# Mutating a nanobody against a Saponaria officinalis S-protein homolog

The target was an S-protein homolog from Saponaria officinalis: MRLLYQLISCLILAMVFAPSYVNCSSWWPWIRYHVAVTNWMPSETLETHCFFEHDKHDRNIPVYENLTWSFKTQFLTGVTYHCDIYRLNMHIRFIAFEDSTYFIDGRCGGRHCFWNATKEGIALKNLNTGEYVLAQIWRSRENEEDKQTIDLKIPKIS

The starting nanobody, numbered sequentially along its chain: EVQLVESGGGLVQTGDSLRLSCAASGSIFSDNDMAWFRQAPGKQRELVARVSSGGSPYYADFAKVRFTISRDTAKQTVYLQMSSLRPEDTAVYYCAVLAPWGTYWGQGTQVTVSS

The two are predicted to dock like this:
Amino acid sequence: MRLLYQLISCLILAMVFAPSYVNCSSWWPWIRYHVAVTNWMPSETLETHCFFEHDKHDRNIPVYENLTWSFKTQFLTGVTYHCDIYRLNMHIRFIAFEDSTYFIDGRCGGRHCFWNATKEGIALKNLNTGEYVLAQIWRSRENEEDKQTIDLKIPKIS
Amino acid sequence: EVQLVESGGGLVQTGDSLRLSCAASGSIFSDNDMAWFRQAPGKQRELVARVSSGGSPYYADFAKVRFTISRDTAKQTVYLQMSSLRPEDTAVYYCAVLAPWGTYWGQGTQVTVSS
Repeated sequence: MRLLYQLISCLILAMVFAPSYVNCSSWWPWIRYHVAVTNWMPSETLETHCFFEHDKHDRNIPVYENLTWSFKTQFLTGVTYHCDIYRLNMHIRFIAFEDSTYFIDGRCGGRHCFWNATKEGIALKNLNTGEYVLAQIWRSRENEEDKQTIDLKIPKIS
Repeated sequence: EVQLVESGGGLVQTGDSLRLSCAASGSIFSDNDMAWFRQAPGKQRELVARVSSGGSPYYADFAKVRFTISRDTAKQTVYLQMSSLRPEDTAVYYCAVLAPWGTYWGQGTQVTVSS
């Protein structure tokens, strides 16, 4: 609601004073967010690549350590970080941060987004509850082809 | 700075129970996950249990039945209740806090389980 009123107010001012005199982007707060991806695997290093455009954060994360970074975003900038995590022949791809009320308020619940990588997959802590919600499971790159072959055989001929 | 103080270790017999405690300093306790790890001589440090800031536990497979992790926000303390102890549970047990900037470790407490 507050950002909506600020946007409407700025657009009204731009119509009155011409757009060259009103910079609406300066009216919205820049907010710093932090993302952490923690390796909870018992004995595996996680090859992790997180990125948005030219901003890249890469680490082979040792057991029980993490990859962390921070950045600022503003309403309408559309900052979105993607991560790829590899271990042996297993892979997870997930959205580690999304500049939307669904992700920030609904899923992360705050300005510090904690991701845990476990044997089950990758889970995000909701700061409103303090509890983790599983977001993605590990996929074998070989098993994706095998799964497709099995599915074709099962509905073979009816 | 984060300070973690473990207590409750000692020498016990096979089948005994033991309760480990870890007191955490400052406000870092309520916002972060807490965990217990152990390390036997010549072996890698392994997770025993962790508990979310919301109170939900997670256990390693070997600990699921015999161990219980819990936390007390008022005392800023995390506990590990260990039951039906076995000689293979002999290790140094470490408390850890999982902060956004890294994992902090306590000094450890020795648990020795005799036959």

Nothing was measured in a lab: both the structures and the effect of each mutation are computer predictions.

## L98→F

L98→F, in CDR3, ranked better and became the working design. Leucine had rested against the target's W40, while phenylalanine reached both W40 and T38, probably because its broad ring covers more surface. Elsewhere in the binder, T103 gained a hydrogen bond to target N66, and framework F37 lost touch with W40.

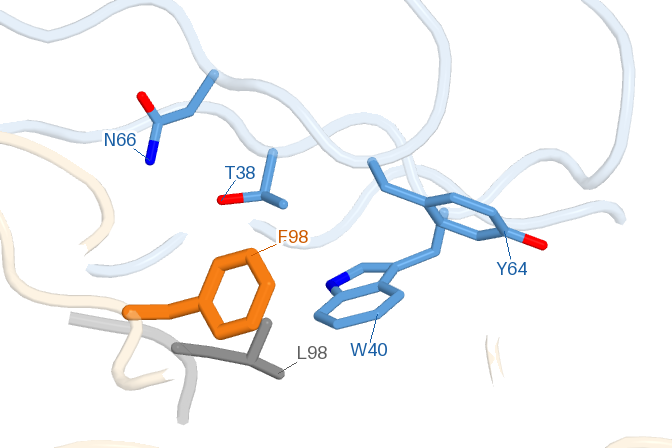
L98→F beside target T38, W40, Y64 and N66, with the old side chain gray, the new one orange and target residues blue. Each close-up shows one of several predicted models, with close polar atoms joined by dashes; the text counts only contacts that most of the models share.

## S53→E + A99→W

S53→E in CDR2 with A99→W in CDR3 ranked far lower, and the model could no longer place the nanobody with confidence. S53 had hydrogen-bonded to target K125 and the G130 backbone, and A99 had grazed target A36, N66 and F114. Glutamate cannot donate a hydrogen bond as serine does, and tryptophan needs much more room than alanine, so either could be responsible.

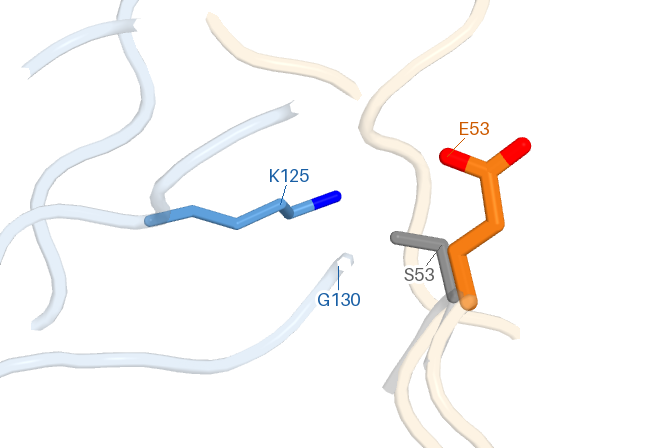
S53→E superimposed on the working design's pose, with target K125 and G130.

## G54→L + G55→L

The CDR2 pair G54→L + G55→L was predicted to impair binding severely. G54 had made a backbone-to-backbone hydrogen bond with target G130, and G55 had brushed E131. The leucines lay against target T129, G130 and E131, but that backbone bond disappeared, as did the bonds from binder S52 to E131 and from S53 to K125 and G130. Glycine permits tight turns, which this loop may need to align its polar groups. New CDR3 contacts did not compensate.

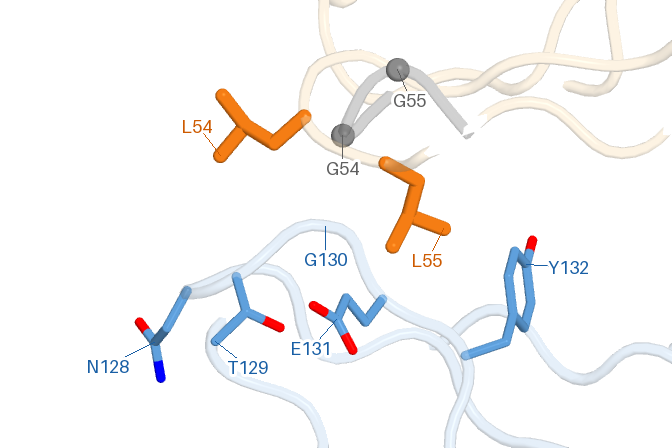
G54→L + G55→L along target residues N128 to Y132.

## S53→G + G102→A

Combining S53→G with G102→A in CDR3 ranked much worse. Glycine at 53 lost serine's hydrogen bonds to target K125 and G130. G102 had skimmed target N66 and T68, whereas alanine made no lasting contact. Binder F98, P100 and T103 also lost their contacts with T38, H34 and N66, respectively. Both loops suffered, so the blame cannot be divided.

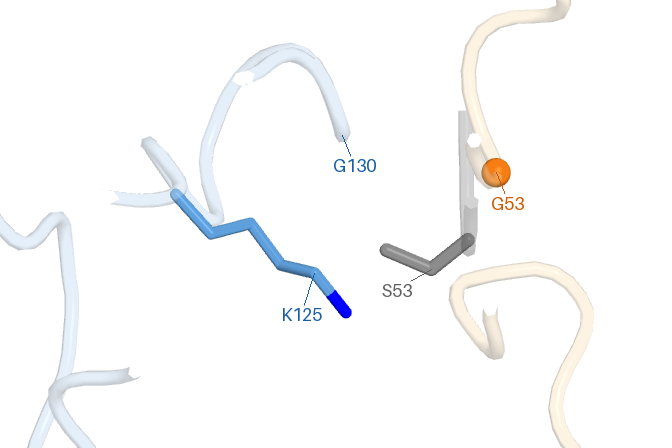
S53→G near target K125 and G130.

## W101→L

On its own, W101→L in CDR3 ranked lower. Tryptophan had lightly touched target H34, T68 and H112, and leucine only brushed H34. Such faint contacts explain little, though the large ring may help shield the interface edge or shape the loop.

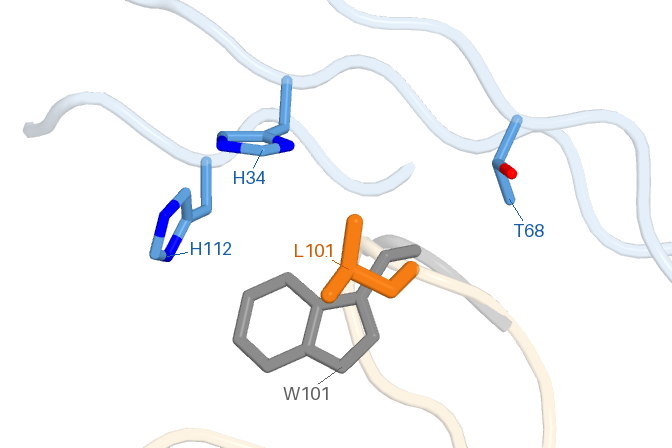
W101→L with target H34, T68 and H112.

## D33→I + W101→F

D33→I in CDR1 plus W101→F ranked far worse, with no reliable binding pose. D33 had formed a salt bridge with target K125 and had both hydrogen-bonded to and leaned on Y132. Isoleucine can make neither polar bond. That looks more costly than shrinking a lightly engaged aromatic ring, but the two mutations were not separated.

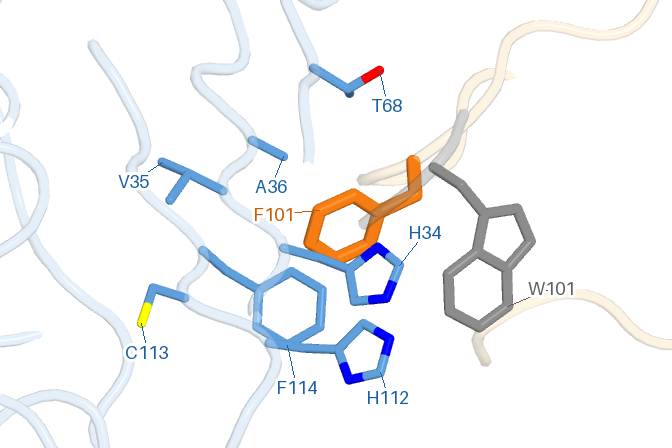
W101→F near target H34, A36, T68, H112 and F114.

## F98→L + A99→S

F98→L + A99→S was predicted to impair binding. Back as leucine, position 98 kept target W40 but gave up T38. S99 gained a backbone hydrogen bond to target N66, as did binder P100, which lost its packing against H34 and H112. Undoing the phenylalanine could account for the drop, leaving serine's own effect unclear.

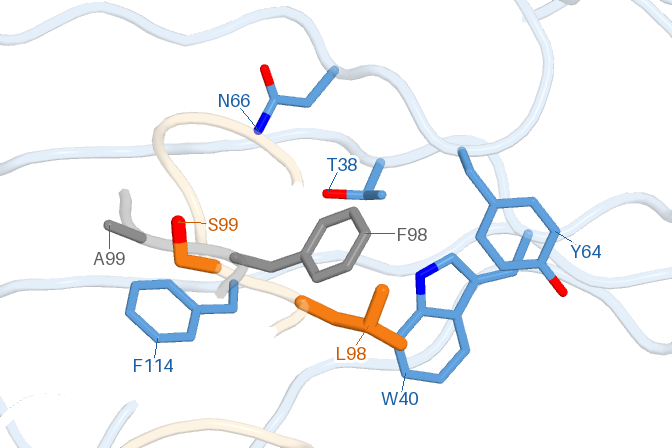
F98→L + A99→S with target T38, W40, Y64, N66 and F114.

## D33→T + F98→L

With D33→T + F98→L, the design ranked far lower and had no dependable pose. The starting design had formed an interface with L98, which points to D33→T as the reason the pose was lost. Threonine can hydrogen-bond, but has no charge to pair with target K125, so polarity alone appears insufficient.

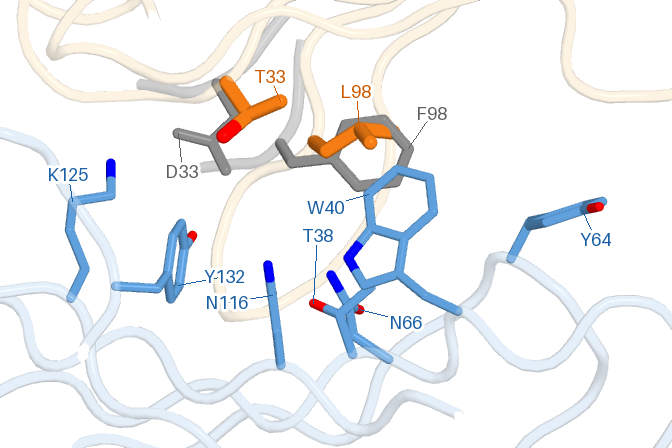
D33→T + F98→L superimposed on the working design's pose, with target T38, W40, K125 and Y132.

## D31→F + G54→N

D31→F in CDR1 together with G54→N ranked much worse. F31 kept the backbone hydrogen bond to target K125 and added packing against H112, F114 and L127. N54 bonded to the target's T129 backbone instead of G130, while binder S52 and S56 each lost a bond to E131, and S53 lost its bond to G130. As with the leucines, replacing G54 coincided with a frayed CDR2 network, which may have outweighed the added packing.

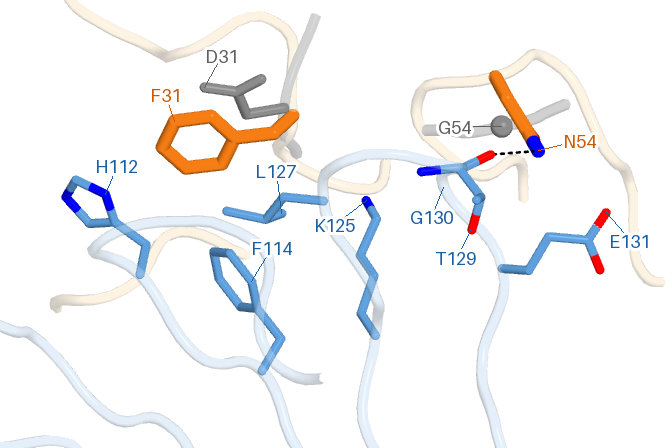
D31→F + G54→N with target H112, F114, K125, L127 and T129 to E131.

## R50→N + F98→L

R50→N in CDR2, paired with F98→L, was predicted to impair binding heavily, and the placement became uncertain. Both original residues had lain against target W40. Since the starting design tolerated L98, asparagine is the likely cause of the lost pose. Arginine's long chain and flat, charged tip suit a tryptophan ring, which short, neutral asparagine may fail to reach.

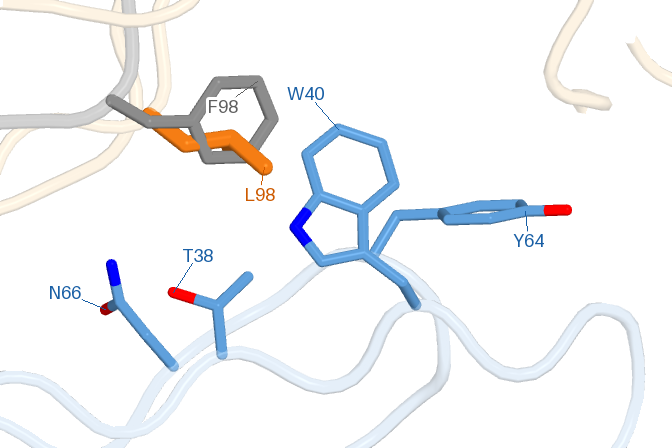
F98→L with target T38, W40, Y64 and N66.

## R50→W

The single mutation R50→W ranked worse. Tryptophan kept arginine's contact with target W40 and added Y132, but binder P100 lost H34 and T103 lost its bond to N66. Bulk alone evidently did not replace arginine, whose charge or flexibility may matter.

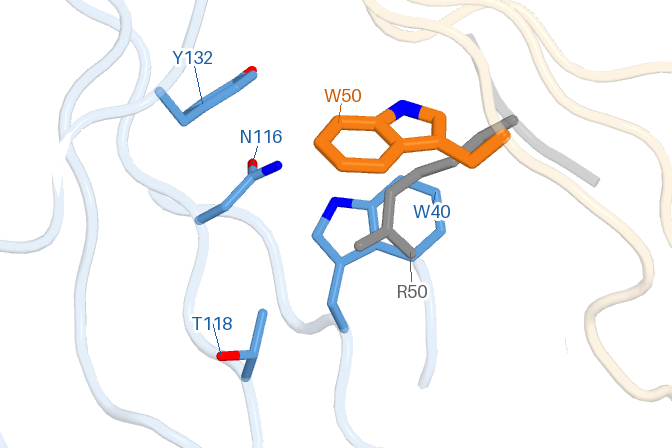
R50→W among target W40, N116, T118 and Y132.

## D33→S + R50→Y

D33→S + R50→Y ranked far lower, and no trustworthy pose emerged. Serine removed the charge that had paired with target K125, while tyrosine replaced the arginine against W40. The pose had survived another aromatic residue at 50, so suspicion leans toward D33→S without settling on it.

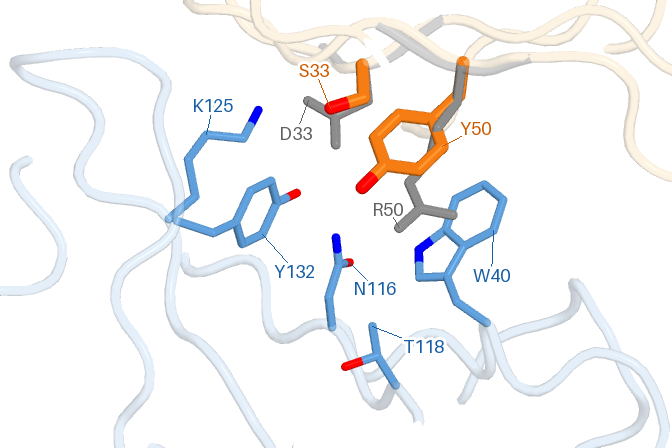
D33→S + R50→Y superimposed on the working design's pose, with target W40, K125 and Y132.

## D33→I + S52→N

Pairing D33→I with S52→N in CDR2 also ranked far worse, again without a credible pose. S52 had hydrogen-bonded to target E131 and the G130 backbone, and the longer asparagine might not fit that geometry. However, every variant lacking D33 lost its pose, so this says little about asparagine itself.

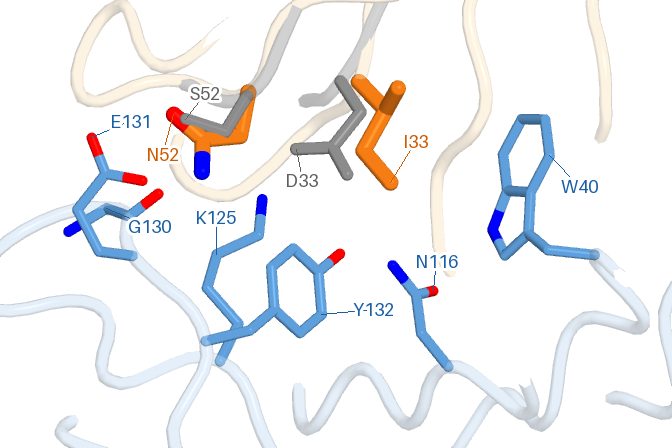
D33→I + S52→N superimposed on the working design's pose, with target K125, G130, E131 and Y132.

## S52→T + P100→T

S52→T with P100→T in CDR3 was predicted to improve binding, and both entered the working design. T52 preserved serine's bonds to target G130 and E131 and packed against Y132, plausibly helped by its extra methyl group. T100 retained proline's contacts with target H34, H112 and F114, added A36, and hydrogen-bonded to H112, something proline's side chain cannot do.

Nearby, the binder's A99 backbone bonded to N66 and W101 settled against H112, while T103 lost its bond to N66. Neither threonine was tried alone, so the credit belongs to the pair.

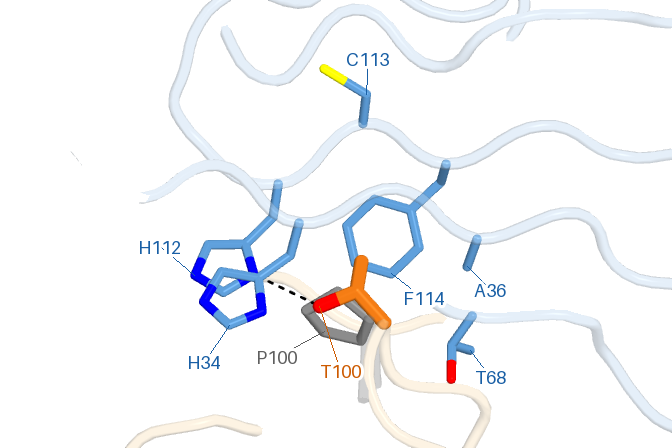
P100→T with target H34, A36, T68, H112, C113 and F114.

## T103→N

T103→N in CDR3 ranked about the same and was not kept. Threonine had only skimmed target Y64, E65 and N66, whereas asparagine hydrogen-bonded to N66. A bond at the margin may gain little over bonding to water.

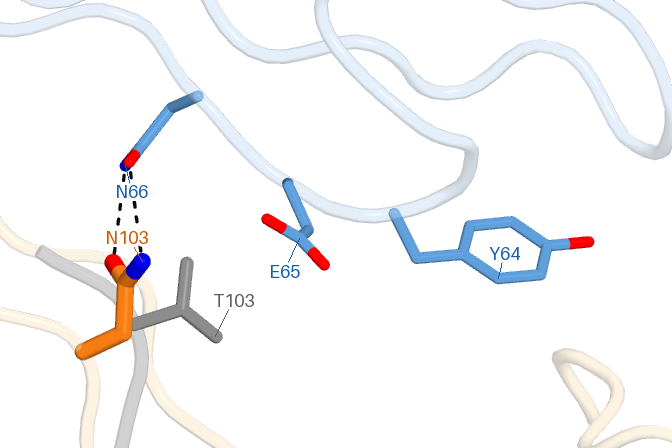
T103→N beside target Y64, E65 and N66.

## Y58→H

Y58→H in CDR2 left the ranking essentially unchanged, and the working design kept its tyrosine. Neither side chain made a persistent target contact, which fits the neutral result.

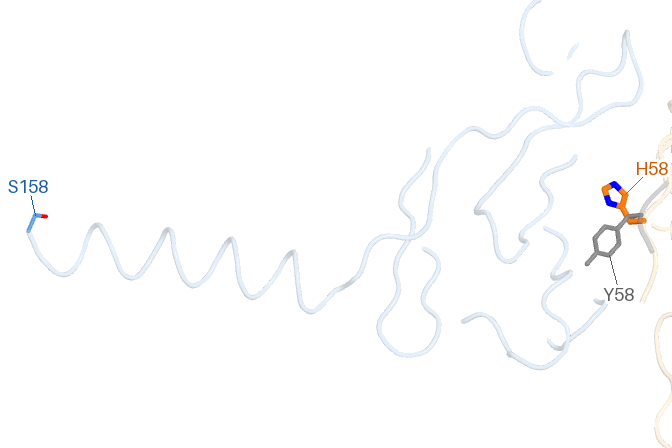
Y58→H with target S158.

## The final design

The best design carried S52→T, L98→F and P100→T. It ranked far better than the start and had a confidently predicted interface.

Its sequence: EVQLVESGGGLVQTGDSLRLSCAASGSIFSDNDMAWFRQAPGKQRELVARVTSGGSPYYADFAKVRFTISRDTAKQTVYLQMSSLRPEDTAVYYCAVFATWGTYWGQGTQVTVSS

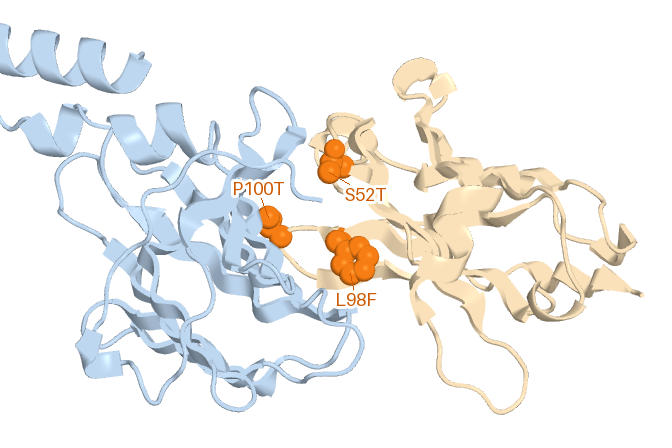
The final complex, with the target pale blue, the binder pale orange and the side chains changed from the start as orange spheres.

## What this target wants from a binder

The predictions favor aspartate at binder position 33, paired with target K125 and Y132. Next to it, they favor a compact CDR2, with threonine at 52, serines at 53 and 56 and glycines at 54 and 55, hydrogen-bonding to target K125, G130 and E131.

Around target W40 and Y64, they favor arginine at 50 and phenylalanine at 98, supported by framework F37 and L47. Against target H34, A36, H112 and F114, the best design used threonine at 100, which both packs and hydrogen-bonds, flanked by A99 and W101. Positions 58 and 103 each tolerated the one substitution tried.

The predictions argue against neutral residues at 33, asparagine or tryptophan at 50, and leucine at 101. Changes at 53 to 55 also fared badly, though only in pairs. Above all, they discourage adding bulk at the expense of the existing polar network.